# Designing a nanobody against ribosomal protein uL14

The most distinctive residue at this site is an isoleucine, second to last in the target's chain. It sits on a strand and offers a binder two things at once: a greasy side chain to cover and a backbone to pair with. The target is uL14, a protein of the large ribosomal subunit, and the binder is a nanobody, whose three variable loops (CDR1, CDR2 and CDR3) do most of the touching.

Target, uL14: MKGLGIKVPRAVSTGTKLTCADNTGARVVQVVSVFGYHGVRRRQPKLGLADIATVSVKKGTPDMRRKLVRAVVIRQKKEIRRPSGLRLSFEDNAVVVVDDKNEPRGTEIKGPVAREVAIRYPRIGSMATIIV

Starting nanobody: QVQLVESGGGLVQAGGSLRLSCGASGTTSSMFIAGWYRQASGKQRELVASITSSGKTYYADSVKGRFTISRDNAKNTVYLQMNSLKPEDTAVYYCKANIRARSGLYGYWGQGTQVTVSS

The two are predicted to dock like this:
């Protein structure tokens, strides 16, 4: 008698710094704005797994620094609870850089990718060496 | 050990069709996410198509409308139906799948199968 959805608490807000886990040249990014235009009238200021944000590159290669880029959250420190009753948290809050079609711009992802992200973004899931 | 084995490659004339298969052996665990990559001579390997355990799919723009990825969970197999083949589809095609092992869903690669499309 379990639902098929997952509860993903959103704890990452505007101004939060995140690890960039791909090989685009971005290393540390900061959330500038949240893409949350689904639904009738709500824009959520916080991010969780699989959410999209505009982020500013704070550390990285010279060609990436100070750029605004679009990114998808692949790991979060805030614990999630899966329908099985399993609780899971990651060691960091991490993103990968995507284009305006939400396709990854990098070719590699360092570290694990949350299962929920791989389900929603098959191309990101396909790049993952490990999915948890 | 876990192995992915591709089949169905070969030589085909432009406009023709091929069906690639990729089966997992050495495990009772199903593929969580599976996909096909290709590498043409002198080019970087690119993701062609992928499918999740729930059936959600991705296709590269170059193959949309011509290729279809599907899966048969009972046979632990993923397929790529390639229609309206073009010479630029010539490449080695690799299967990749994430499969349950130890503490996570680990990525495994097949050996590759050659697809050659002649004009």

Residues are numbered sequentially along each chain. Every structure and every verdict on binding below is the output of a computation, not a laboratory measurement.

The isoleucine is the target's I131. In the starting design, the binder's F32 (CDR1), N98 and L105 (CDR3) all touch it, and L105 also pairs with it backbone to backbone. Nearby lie the target's helical residues R115, I119, P122 and S126. Each trial changes the reference, meaning the best design so far.

## CDR1 and CDR2 over the helices

Trial 1: what happens with I33->V in CDR1 and K56->R in CDR2? I33 rests against the target's P122 and G125. K56 lies along R120 and P122, and its side chain hydrogen-bonds to the backbone of R120.

Prediction: the pair is predicted to bind more tightly and becomes the reference. V33 now meets G125, S126 and I131, while R56 repeats the contacts of K56. The smaller V may simply fit this spot more easily, though the two substitutions are not separated.

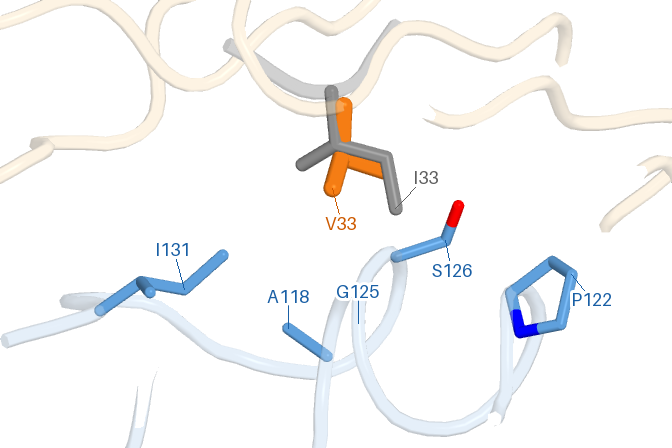
I33->V near the target's P122, G125, S126 and I131, with the old side chain in gray, the new one in orange and the target in blue. Only one of the repeated predictions is pictured each time, with dashes for its possible hydrogen bonds; a bond that most other predictions lack is treated as absent in the text.

## CDR3 beside I131

Trial 2: can CDR3 take two aromatics, N98->F and L105->Y? The side chain of N98 hydrogen-bonds to the backbone of A128 and touches I131. L105 covers I131 and pairs with its backbone.

Prediction: this version is predicted to bind far more weakly, so the reference stands. The model cannot settle on a way to dock it, leaving no new contacts to read. One likely factor is that F98 cannot make the side-chain hydrogen bond that N98 makes.

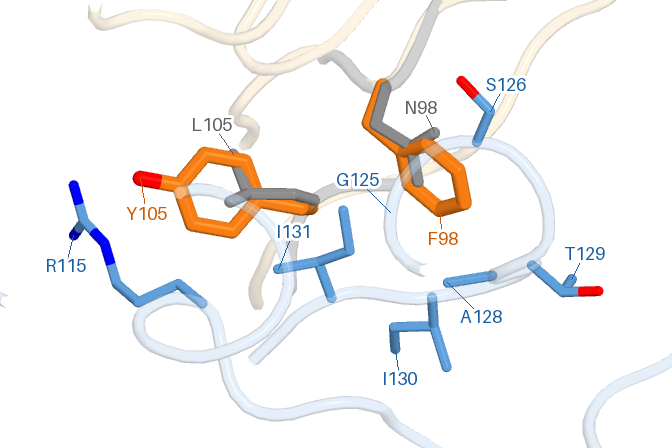
N98->F and L105->Y laid onto the earlier pose, near the target's A128, I130 and I131.

Trial 3: what if N98->F comes with G104->R instead? N98 has the role just described, and G104 only grazes the target's I130 and I131.

Prediction: binding is predicted to diminish greatly, and the reference is kept. Again no dependable docked arrangement emerges. Besides the loss of N98's polar group, a bulky, charged R beside two isoleucines is a plausible problem.

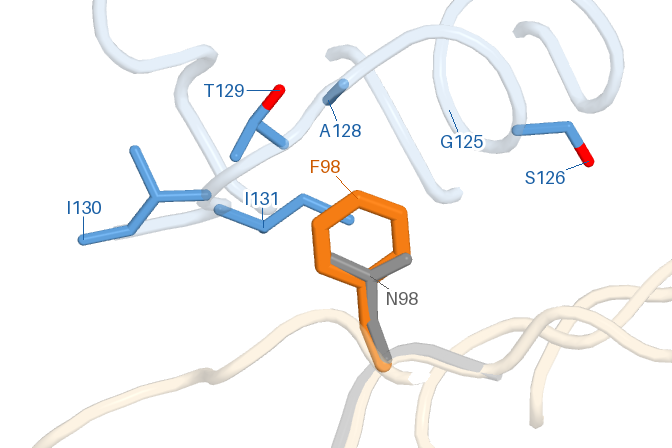
N98->F laid onto the earlier pose, near the target's A128, T129 and I131.

## CDR2 and its neighbors around I119

Trial 4: how does the site respond to charge, with T52->D in CDR2 and Y106->R in CDR3? T52 sits against the target's I119 and P122, and Y106 covers I130.

Prediction: the double substitution is predicted to bind more weakly and is not adopted. D52 keeps only a faint touch on P122, and R106 only faint ones on T129 and I130. S50 also loses its hydrogen bonds to P122 and S126, although R56 gains one to the backbone of I119. Charged groups probably suit these greasy surfaces poorly.

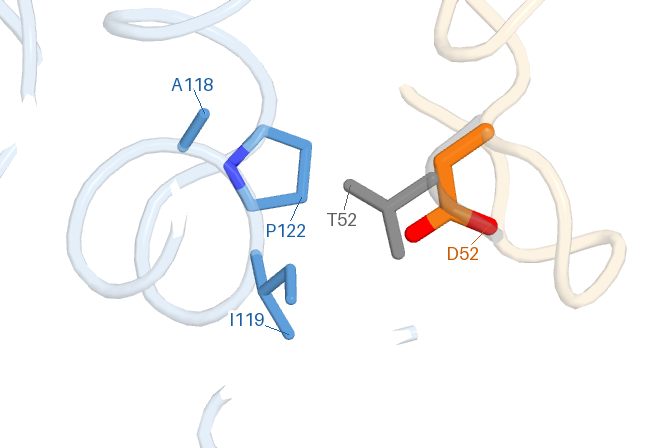
T52->D near the target's A118, I119 and P122.

Trial 5: what do V33->I, S53->V and K96->H do together? V33 touches G125, S126 and I131, S53 brushes I119, and the side chain of K96 hydrogen-bonds to the backbone of S126 and A128.

Prediction: the triple substitution is predicted to bind far more weakly, and the reference does not change. The modelled complex is too uncertain to yield contacts. H is shorter than K and may not reach both partners, but any of the three changes could be responsible.

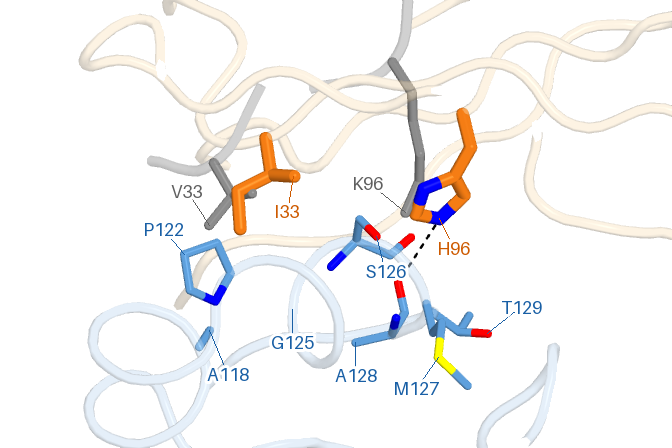
V33->I and K96->H near the target's P122, G125, S126 and A128.

Trial 6: does the site accept T52->A and S54->D in CDR2 with L105->Y in CDR3? T52 and S54 both touch I119, T52 also reaches P122, and L105 covers and pairs with I131.

Prediction: binding is predicted to be about the same, so the reference stays. A52 and Y105 retain the contacts of the residues they replace. D54 adds the target's K2, an opposite charge, but R56 now sits near R120, a like charge. These may roughly offset each other.

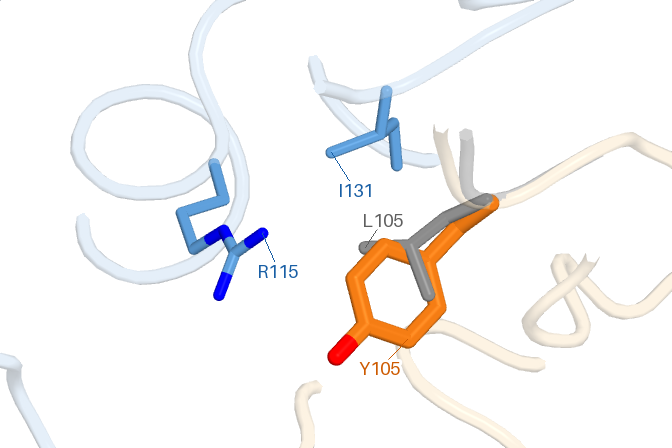
L105->Y near the target's R115 and I131.

## Positions 32 and 105, between R115 and I131

Trial 7: how does F32->L in CDR1 fare alongside N98->F in CDR3? F32 lies against R115, I119 and I131, and N98 still bonds to A128 and touches I131.

Prediction: the combination is predicted to bind far more weakly and is set aside. The model finds no reliable placement for it. Losing the polar side chain at 98 is again a reasonable suspect, though this trial alone cannot exclude L32.

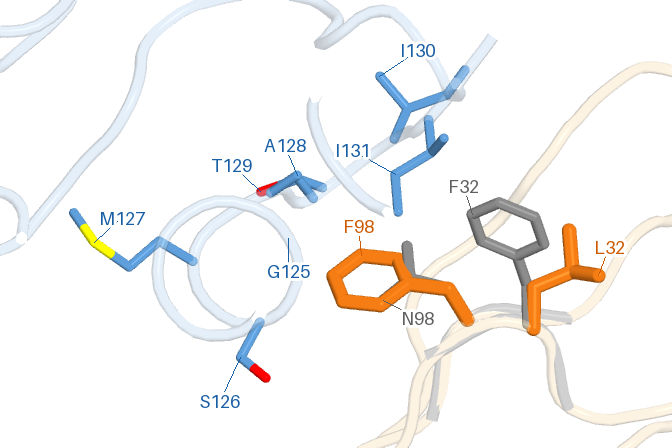
N98->F and F32->L laid onto the earlier pose, near the target's A128, I130 and I131.

Trial 8: what about F32->Y with L105->V? F32 touches R115, I119 and I131, and L105 covers I131 while pairing with its backbone.

Prediction: this pair is predicted to diminish binding sharply, leaving the reference in place. With no trustworthy pose, the contacts explain little. Y brings a polar hydroxyl to a largely greasy pocket, and V offers less surface than L, so either could contribute.

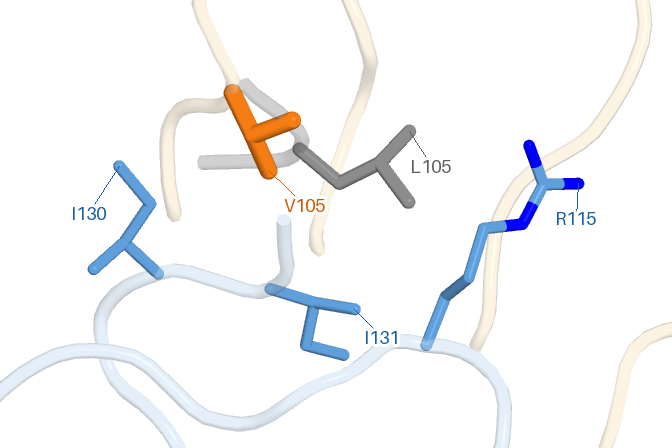
L105->V laid onto the earlier pose, near the target's R115, I130 and I131.

Trial 9: and F32->L with L105->Y? The old residues are the same two, with the same contacts.

Prediction: the design is predicted to bind more tightly and becomes the new reference. L32 holds on to R115, I119 and I131. Y105 keeps I131 and its backbone pairing, and adds R115. An aromatic ring beside a positively charged R is often favorable, which may help here, even though S54 loses its contact with I119.

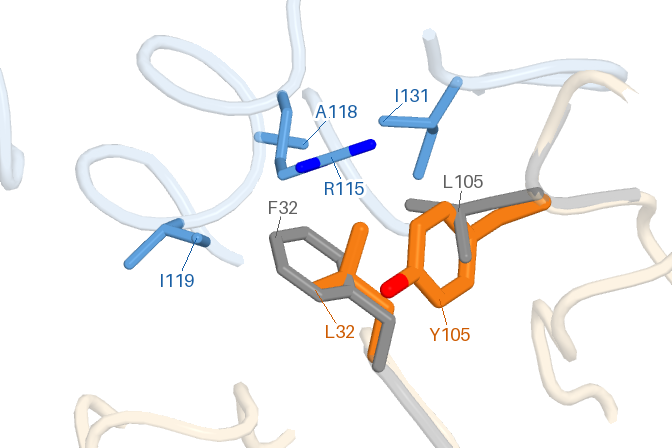
F32->L and L105->Y near the target's R115, I119 and I131.

Trial 10: what follows from L32->Y in CDR1 and R56->S in CDR2? L32 touches R115, I119 and I131, while R56 lies along R120 and P122.

Prediction: the change is predicted to bind far more weakly, and the reference holds. No docked arrangement is convincing enough to describe. The hydroxyl of Y may again be unwelcome among greasy neighbors, but the shorter S56 changes the interface too.

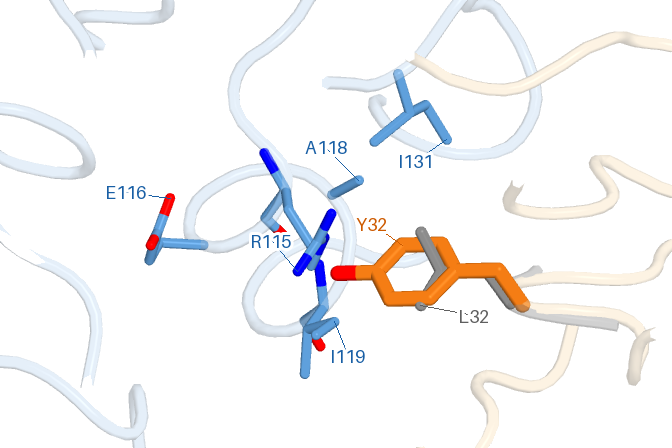
L32->Y laid onto the earlier pose, near the target's R115, I119 and I131.

Trial 11: can L32->K work beside a larger ring, Y105->W? L32 has the contacts just given, and Y105 touches R115 and I131 and pairs with the backbone of I131.

Prediction: binding is predicted to fall by a large margin, so the reference is unchanged. W105 keeps its partner's contacts and adds I119, but K32 finds no lasting hold on the target. A positive charge near R115 is a likely liability.

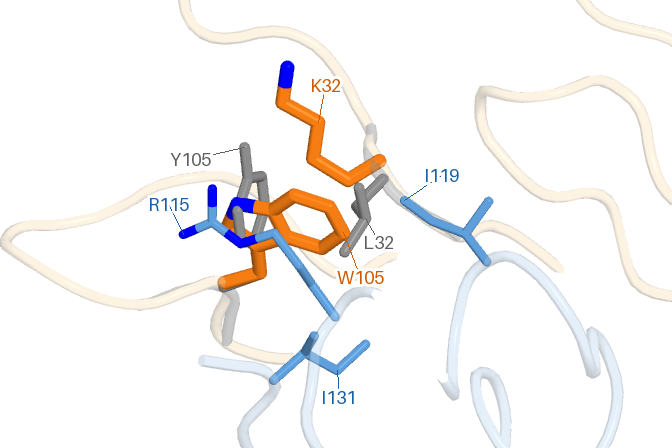
Y105->W and L32->K near the target's R115, I119 and I131.

## CDR3 and the edge of the site

Trial 12: what do S54->D, N98->F and G104->R do as a set? S54 and G104 lightly touch I119 and I131, respectively. The side chain of N98 now hydrogen-bonds to the backbone of both A128 and T129 and still meets I131.

Prediction: the set is predicted to bind far more weakly and is dropped. The model gives no firm pose. The lost polar group at 98 and the added bulk at 104 are both plausible causes.

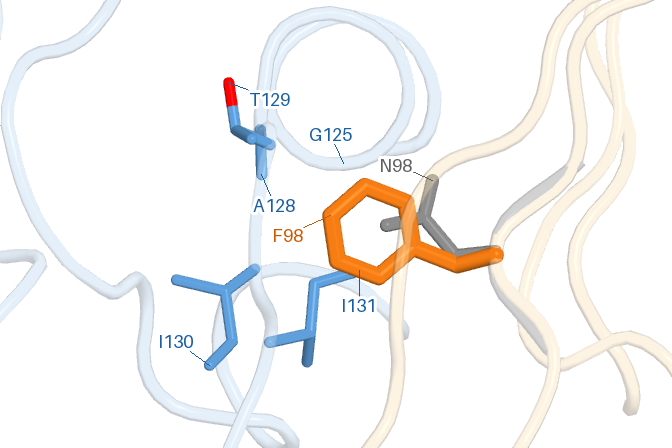
N98->F laid onto the earlier pose, near the target's A128, T129 and I131.

Trial 13: what happens with Y58->P in CDR2 and R100->Y in CDR3? Y58 covers the target's E103 and R123, while R100 sits near R115, a like charge.

Prediction: this double substitution is predicted to bind far more weakly, and the reference remains. Its placement is too unsure to show new contacts. P lacks the broad aromatic ring of Y, which may matter more than relieving the charge at 100.

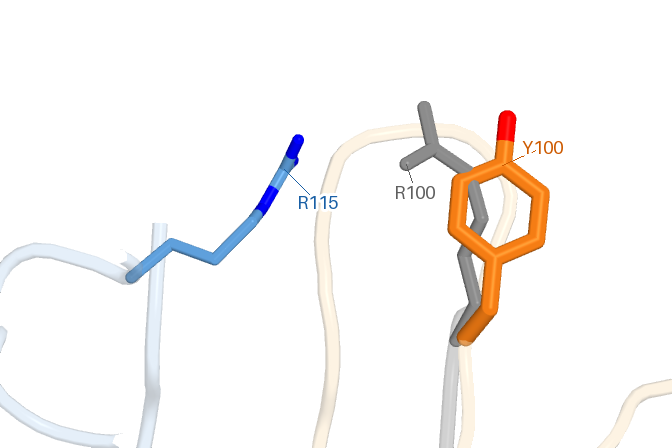
R100->Y laid onto the earlier pose, near the target's R115.

Trial 14: what do two small changes, G104->A and Y105->F, do? G104 grazes I131, and Y105 touches R115 and I131 while pairing with I131.

Prediction: the pair is predicted to boost binding and sets a new reference. F105 keeps every contact of Y105, so the hydroxyl seems dispensable. A104 brushes I130, I131 and V132, where a small nonpolar group plausibly fits.

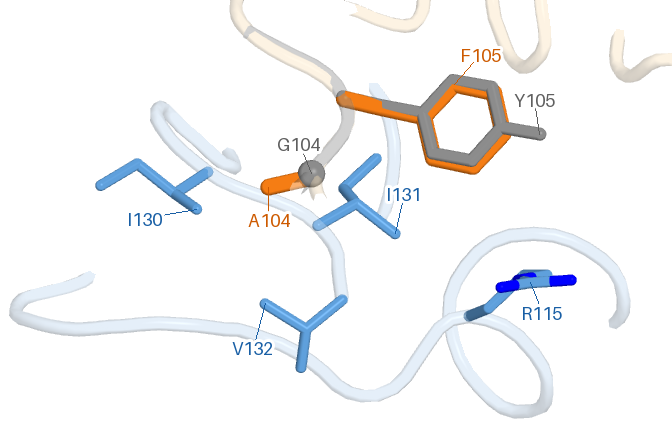
Y105->F and G104->A near the target's R115, I130, I131 and V132.

## CDR2 across P122 and I119

Trial 15: how does CDR2 respond to S50->V, S54->T and R56->G? The side chain of S50 hydrogen-bonds to S126 and to the backbone of P122. S54 brushes I119. R56 lies along R120 and P122 and bonds to the backbone of R120.

Prediction: the triple substitution is predicted to bind more tightly and becomes the reference. V50 now rests on P122 and S126, and T54 makes fuller contact with I119. G56 merely grazes P122, and L47 loses S126. Added nonpolar surface at 50 and 54 may outweigh the lost hydrogen bonds.

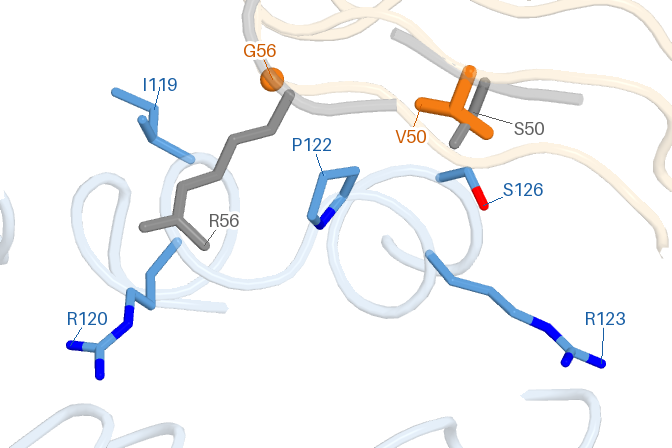
S50->V and R56->G near the target's I119, R120, P122 and S126.

Trial 16: does T52->S with T54->I go further? T52 touches I119 and P122, and T54 touches I119.

Prediction: the pair is predicted to bind more weakly, so the reference stays. Yet S52 keeps its contacts and gains a side-chain hydrogen bond to the backbone of I119, I54 still meets I119, and V33 adds A118. The contacts do not explain this result.

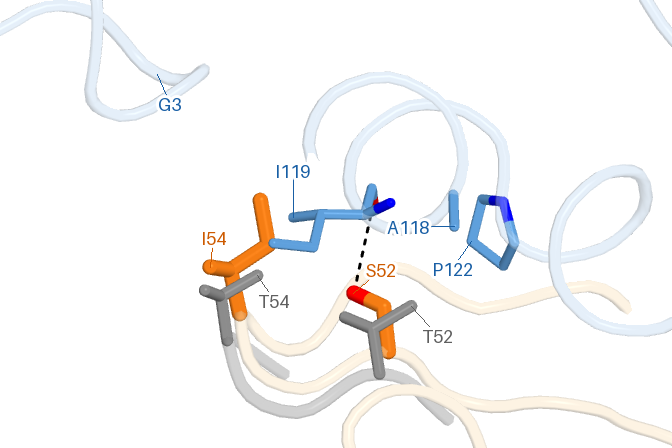
T52->S and T54->I near the target's A118, I119 and P122.

## The final design

The overall best is the design from trial 15, predicted to bind far more tightly than the start. It carries F32->L, I33->V, S50->V, S54->T, K56->G, G104->A and L105->F.

Final nanobody: QVQLVESGGGLVQAGGSLRLSCGASGTTSSMLVAGWYRQASGKQRELVAVITSTGGTYYADSVKGRFTISRDNAKNTVYLQMNSLKPEDTAVYYCKANIRARSAFYGYWGQGTQVTVSS

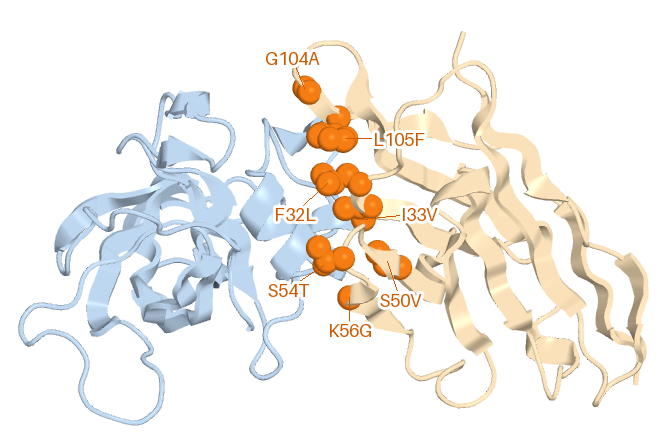
The whole final complex, with the target in pale blue, the binder in pale orange and the side chains that differ from the start as orange spheres.

## What this target wants from a binder

Around I131, the predictions favor a nonpolar residue at binder position 32 and an aromatic one at 105. L32 with Y105, and later F105, does well; Y32 appears in two sharp losses and K32 in another, always with a partner change. W105 is tested only beside K32, so it remains open.

Position 98 wants a small polar side chain that can bond to the target's backbone at A128. N98->F occurs in four trials, all with large predicted losses and varied partners, making it the strongest warning here. At 104, small looks best: A appears in a gain, R only alongside F98.

Against I119 and P122, the predictions favor T52, V50 and T54, with D52 and I54 each part of a weaker pair. V33 is favored over I, though never tested alone. Position 56 is unsettled: R and G both appear in gains, so a long charged side chain does not seem essential.

Keeping K96, Y58 and Y106 is the cautious choice, since each is replaced only once, in a combination that loses. Above all, avoid placing new charge against the greasy patches or near R115.